The target is the cell division protein SepF from the TACK group of archaea.

Target sequence: MKASPLNELSDVDYVKEEVSTGNIVILKITPLARKSFDDTKKAIHELSEFVAGIDGDIARLGEERIVVAPSGVKIWREKAGRGSG

Starting binder: SNEVKKAIAELFKEFFGPDEIPNGPGLVIPKGEKLSPKIEKELRKLAKKIRKLVEDYDAKGDDDDEEFEKVVKKIKKLNDEFKEFVKNQ

All structures and outcomes below were predicted by computation, and none was measured in an assay.

## Round 1: Position 68

According to the prediction, Phe68Tyr made the binder no better or worse at holding the target. In the binder's third helix, tyrosine added a hydrogen bond to target Arg65 but lost contact with target Ile26, perhaps an even trade. The starting design was retained.

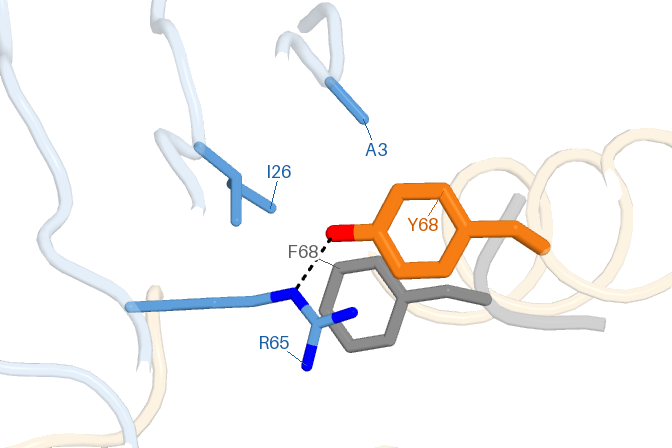
Phe68Tyr beside target Ala3, Ile26 and Arg65, with the old side chain gray, the new one orange and target residues blue. Each close-up shows one of several predicted models, with close polar atoms joined by dashes; the description keeps to bonds found in a majority of the models.

## Round 2: A loop and the third helix

For Asp19Tyr + Glu20His + Ile21Lys + Ile75Trp, predicted binding worsened. Trp75 reached beyond target Met1 to Ile26, Leu61 and Val67, and Tyr19 met target Arg60. However, binder positions 20 and 21 let go of target Arg77 and Glu78, possibly offsetting those gains.

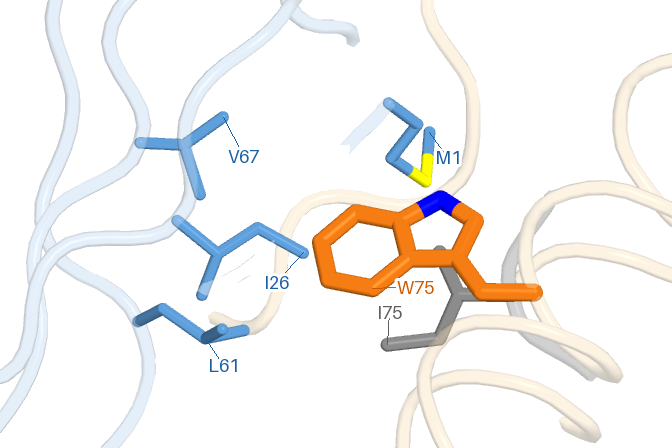
Ile75Trp with target Met1, Ile26, Leu61 and Val67.

## Round 3: Position 22

Under Pro22Asp, the modelled interface became stronger, and this became the best design so far. Both loop residues only grazed target Arg60, while binder Glu20 lost its salt bridge to target Arg77. An acid near Arg60 may be electrostatically helpful, but the contacts did not explain the gain.

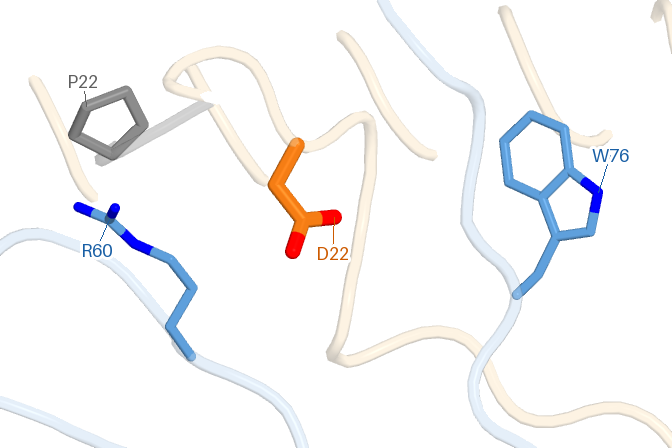
Pro22Asp near target Arg60 and Trp76, with the old binder laid onto the new pose.

## Round 4: Positions 15, 26, 44 and 75

Introducing Phe15Ser + Gly26Phe + Arg44His + Ile75Leu greatly decreased predicted affinity. Phe15, in the binder's first helix, had rested against target Lys41, Ile44 and His45, a surface serine was too small to cover. His44 traded a salt bridge to target Glu78 for a hydrogen bond, and Leu75 loosened from target Met1. Phe26's new contacts with target Met1, Ile24 and Val67 evidently did not compensate.

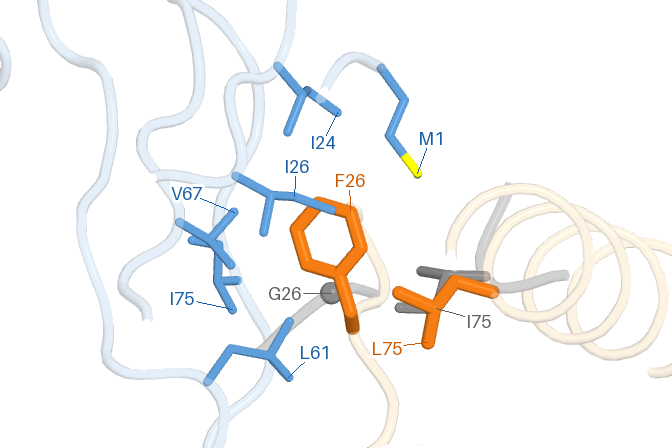
Gly26Phe and Ile75Leu among target Met1, Ile24, Ile26, Leu61, Val67 and Ile75.

## Round 5: Positions 12, 20 and 29

With Phe12Gln + Glu20Arg + Ile29Val in place, the binder was predicted to underperform the best design so far. Gln12 hydrogen-bonded to target Arg60 but abandoned the hydrophobic target residues Ile29 and Ile66. Arg20 replaced a salt bridge to that arginine with a like-charge encounter, and Val29 lost touch with target Trp76. Any of these could have contributed.

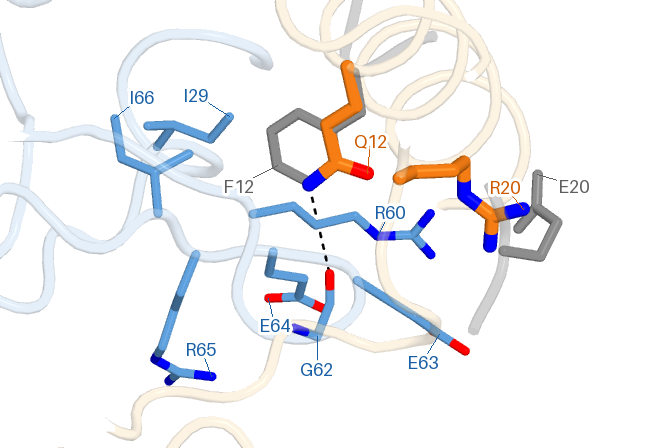
Phe12Gln and Glu20Arg near target Ile29, Arg60 and Ile66.

## Round 6: Positions 11, 12 and 63

The prediction made Leu11Trp + Phe12Tyr + Asp63Phe much worse at holding the target. Both first-helix aromatics stayed engaged, and Tyr12 added a hydrogen bond to the backbone of target Arg65. Phe63, however, could not make the salt bridges to target Lys28 and Arg65 that aspartate had, a plausible cost alongside the added bulk.

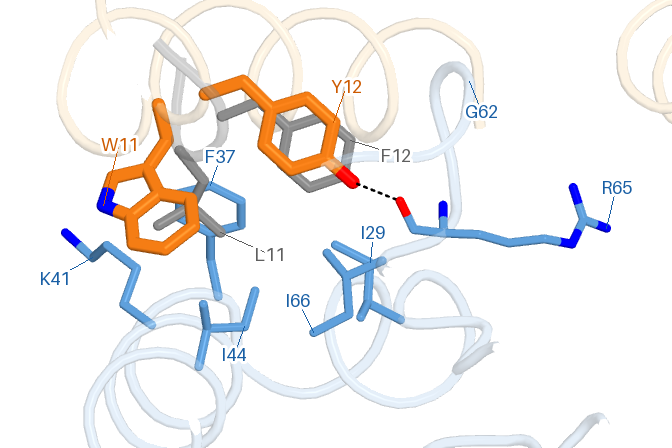
Phe12Tyr and Leu11Trp with target Ile29, Phe37, Lys41, Ile44, Arg65 and Ile66.

## Round 7: Position 47

Computed binding worsened with Ala47Ile. This second-helix position still touched target Trp76, but that ring lost contact with binder Arg44 and met binder Leu35 instead. The branched side chain probably disturbed a fit that alanine had allowed.

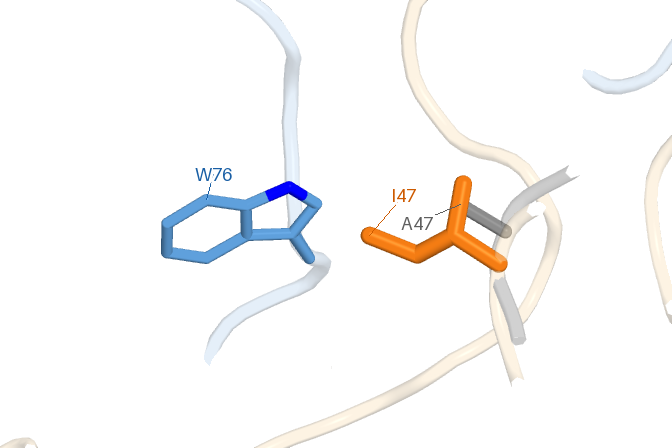
Ala47Ile against target Trp76.

## Round 8: Positions 7, 16 and 69

Under Ala7Gly + Phe16Met + Glu69Thr, the predicted interface weakened. Met16 kept target Ala59 and Arg60 but lost Ile58 and Ile66, which the broad phenyl ring had covered. Gly7 largely withdrew from target Phe37, and glycine also tends to destabilize helices. Binder position 69 had scarcely been involved.

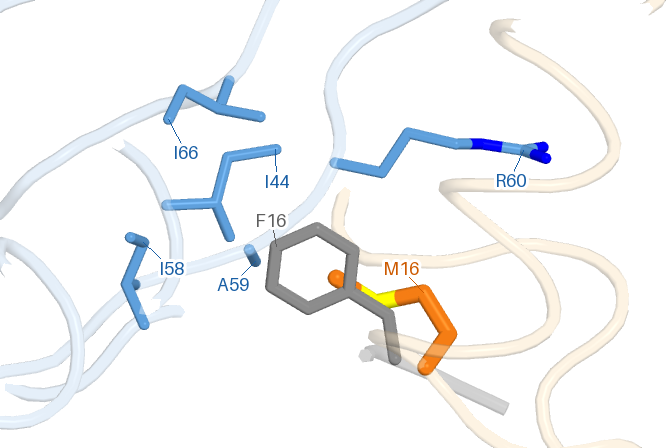
Phe16Met with target Ile44, Ile58, Ala59, Arg60 and Ile66.

## Round 9: Positions 16, 35, 43 and 75

Introducing Phe16Leu + Leu35Phe + Leu43Tyr + Ile75Val sharply lowered expected affinity. Leu16 missed target Ala59 and Ile66, again suggesting that the ring filled this site better. Tyr43 touched target Trp76, but binder Arg44 and Ala47 no longer did, and Phe35 found no lasting partner. Val75 stayed on target Met1.

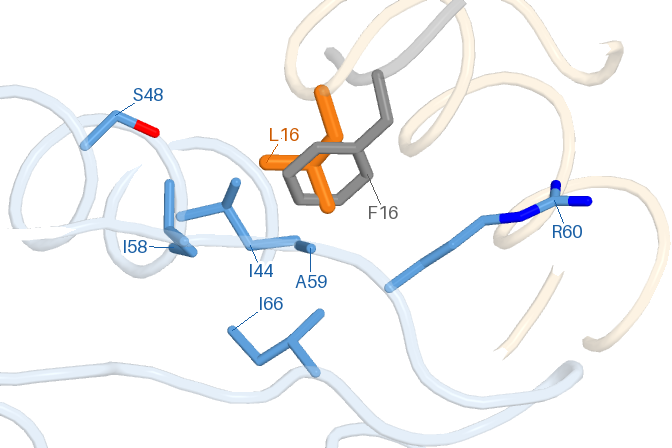
Phe16Leu with target Ile44, Ile58, Ala59, Arg60 and Ile66.

## Round 10: Position 43

With Leu43Ala in place, the binder appeared in the model to match the best design so far, and the mutation was not kept. Alanine still touched target Trp76, which gained a contact with binder Leu27 and a hydrogen bond with binder Glu40. These neighbors may have made up for the smaller side chain.

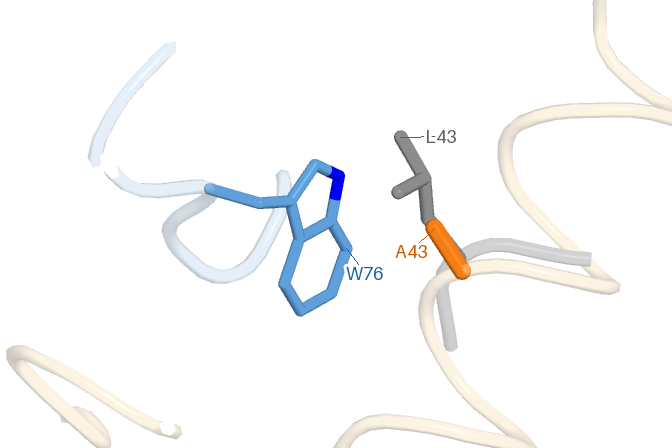
Leu43Ala beside target Trp76.

## Round 11: Positions 12, 35, 40 and 76

According to the prediction, Phe12Trp + Leu35Gly + Glu40Leu + Lys76Phe left the binder far worse at holding the target. Trp12 spread onto target Glu63, Glu64 and Arg65, while binder Lys5 lost its salt bridge to Glu63. Gly35 and Leu40 were out of contact, and Phe76 stayed on target Met1. A wider footprint did not ensure a better design, though the cause remained unclear.

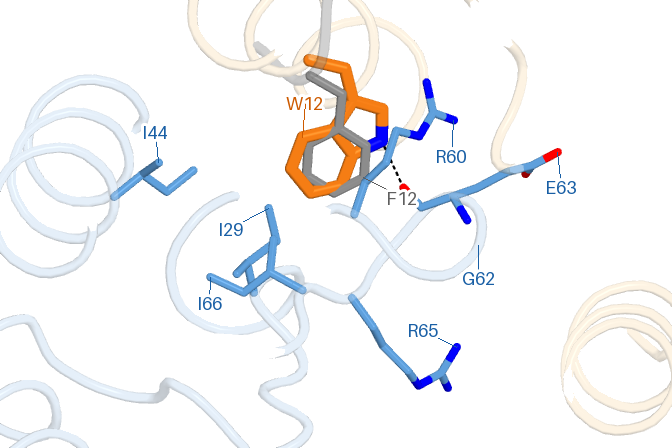
Phe12Trp among target Ile29, Arg60, Glu63, Arg65 and Ile66.

## Round 12: Position 31

For Lys31Val, modelled binding worsened. The loop lysine had formed a salt bridge with target Asp55 and a backbone hydrogen bond with target Gly72, while lying along target Val73 and Lys74. Valine kept only the Lys74 contact, suggesting that both length and charge mattered.

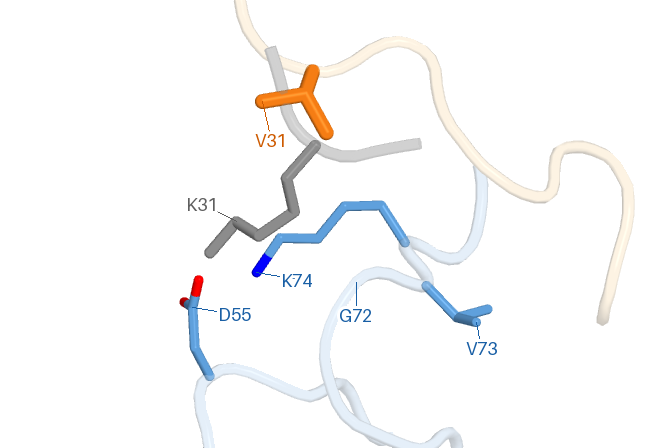
Lys31Val with target Asp55, Gly72, Val73 and Lys74.

## Round 13: Positions 5, 22 and 57

Under Lys5Pro + Asp22Phe + Tyr57Arg, the computed interface became weaker. Proline removed salt bridges to target Glu63 and Glu64 and may have strained the first helix. Phe22 took away the acid near target Arg60 and only brushed target Glu78, while position 57 lost a faint contact with target Arg65.

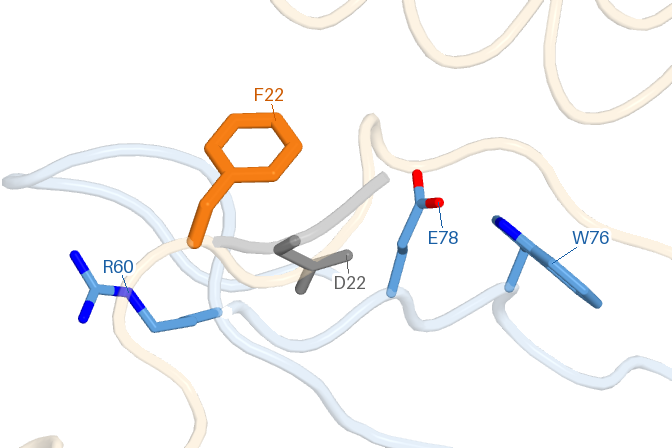
Asp22Phe near target Arg60, Trp76 and Glu78.

## Round 14: Positions 15, 43 and 58

Introducing Phe15Ser + Leu43Phe + Asp58Gln greatly reduced predicted affinity. Ser15 again left target Lys41 and His45 uncovered, making it a likely contributor. Gln58 escaped the like charges of target Glu63 and Glu64 and hydrogen-bonded to the Glu63 backbone, but surrendered a salt bridge to target Arg65. Phe43 remained on target Trp76.

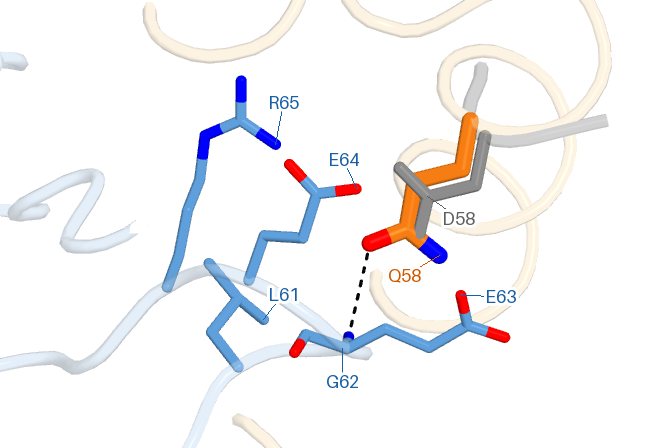
Asp58Gln beside target Glu63, Glu64 and Arg65.

## Round 15: The strand and position 43

With Val28Leu + Ile29Val + Leu43Ala in place, the binder was predicted to outbind the best design so far, and replaced it. In the binder's strand, Leu28 kept target Ile24 and Ile75 but not Val73, and Val29 preserved the backbone hydrogen bond to target Lys74. Binder Leu27 and Glu40 again engaged target Trp76. Since Leu43Ala alone had been neutral, the gain probably needed at least one strand mutation.

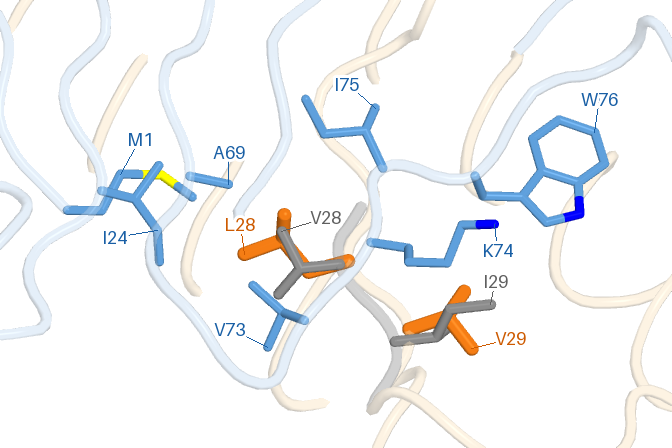
Val28Leu and Ile29Val along target Ile24, Val73, Lys74, Ile75 and Trp76.

## Round 16: Positions 5, 14, 54 and 68

The prediction had Lys5Arg + Glu14Ala + Val54Ala + Phe68Met holding the target far less well. Arg5 preserved the salt bridges to target Glu63 and Glu64, but Ala14 lost the one to target Lys41. Ala54 offered less surface to target Leu61, and Met68 missed target Ile26. Several modest losses may have accumulated.

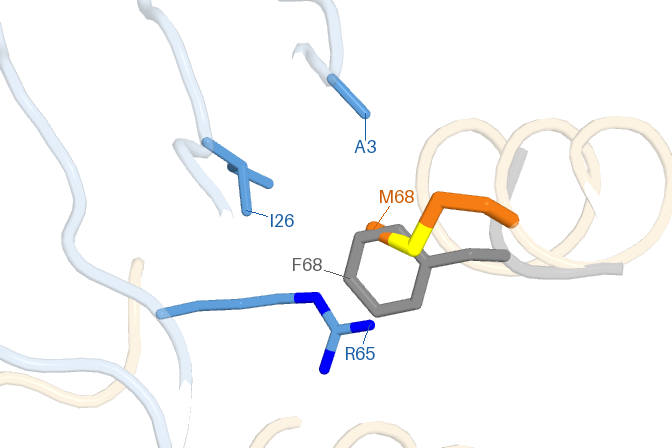
Phe68Met with target Ala3, Ile26 and Arg65.

## Round 17: Positions 7, 28, 43 and 68

After Ala7Ile + Leu28Val + Ala43Tyr + Phe68Tyr, expected binding worsened greatly. Val28 touched more of the target strand and Tyr43 hydrogen-bonded to the backbone of target Trp76, but binder Leu27 lost that tryptophan. Ile7 stayed on target Phe37, while binder Leu11 parted from target Ile44, and Tyr68 kept only target Ala3. Extra bulk at 7 and 43 may have displaced neighbors.

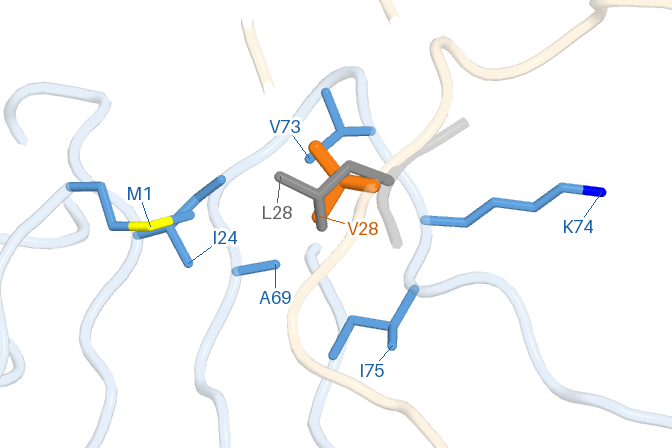
Leu28Val with target Ile24, Val73, Lys74 and Ile75.

## Round 18: Positions 25, 29, 33 and 68

Under Pro25Arg + Val29Ile + Glu33Leu + Phe68Trp, the predicted interface became stronger, and all four mutations were kept. Restored Ile29 lay against both target Lys74 and Trp76. Trp68 held target Ile26 and Arg65, and binder Val72 regained Ile26. Arg25 only skimmed the target and Leu33 stayed clear. Better hydrophobic packing was plausible, but no mutation could be credited alone.

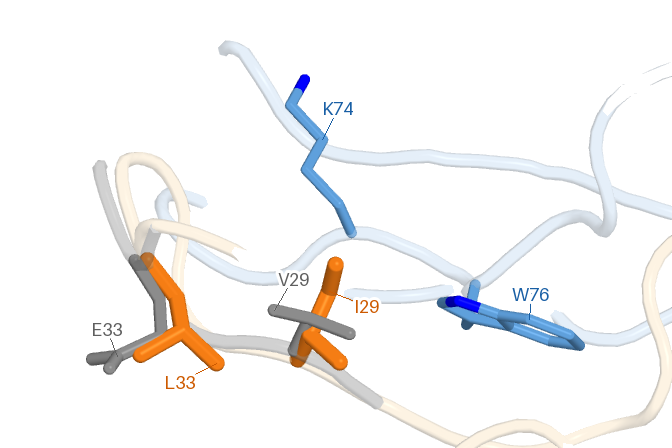
Val29Ile and Glu33Leu with target Lys74 and Trp76.

## What the target wants

The best design overall came from round 18 and carried Pro22Asp + Pro25Arg + Val28Leu + Glu33Leu + Leu43Ala + Phe68Trp. Its predicted binding was far better than the starting design's, with a confidently modelled interface.

Final binder: SNEVKKAIAELFKEFFGPDEIDNGRGLLIPKGLKLSPKIEKEARKLAKKIRKLVEDYDAKGDDDDEEWEKVVKKIKKLNDEFKEFVKNQ

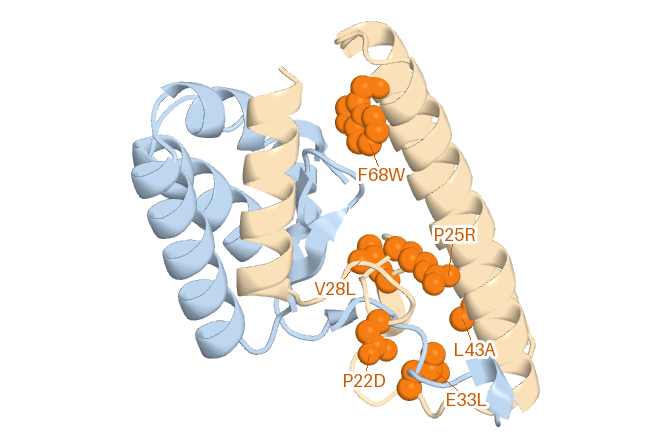
The final complex, with the target pale blue, the binder pale orange and side chains that differ from the start as orange spheres.

The predictions favored a hydrophobic first helix, with binder Ile8, Leu11, Phe12, Phe15 and Phe16 covering the target surface around Ile29, Phe37, Ile44 and Ile66. Every design replacing one of those phenylalanines fared worse, although each carried other mutations too.

They also favored hydrophobic binder residues at 28 and 29, backbone pairing with target Lys74 and Trp76, and a small side chain at binder position 47 beside Trp76. Alanine sufficed at 43, where aromatics appeared only in poorer designs. At 68, an aromatic ring reaching target Ile26 and Arg65 looked suitable.

Among the binder's charges, the clearest support was for Lys31, which paired with target Asp55, and Asp22, which lay near target Arg60. Combined mutations suggested also keeping a positive residue at 5 for target Glu63 and Glu64, and an acid at 63 for target Lys28. The predictions argued against shrinking the aromatic anchors, crowding target Trp76, or giving up salt bridges for hydrophobic bulk.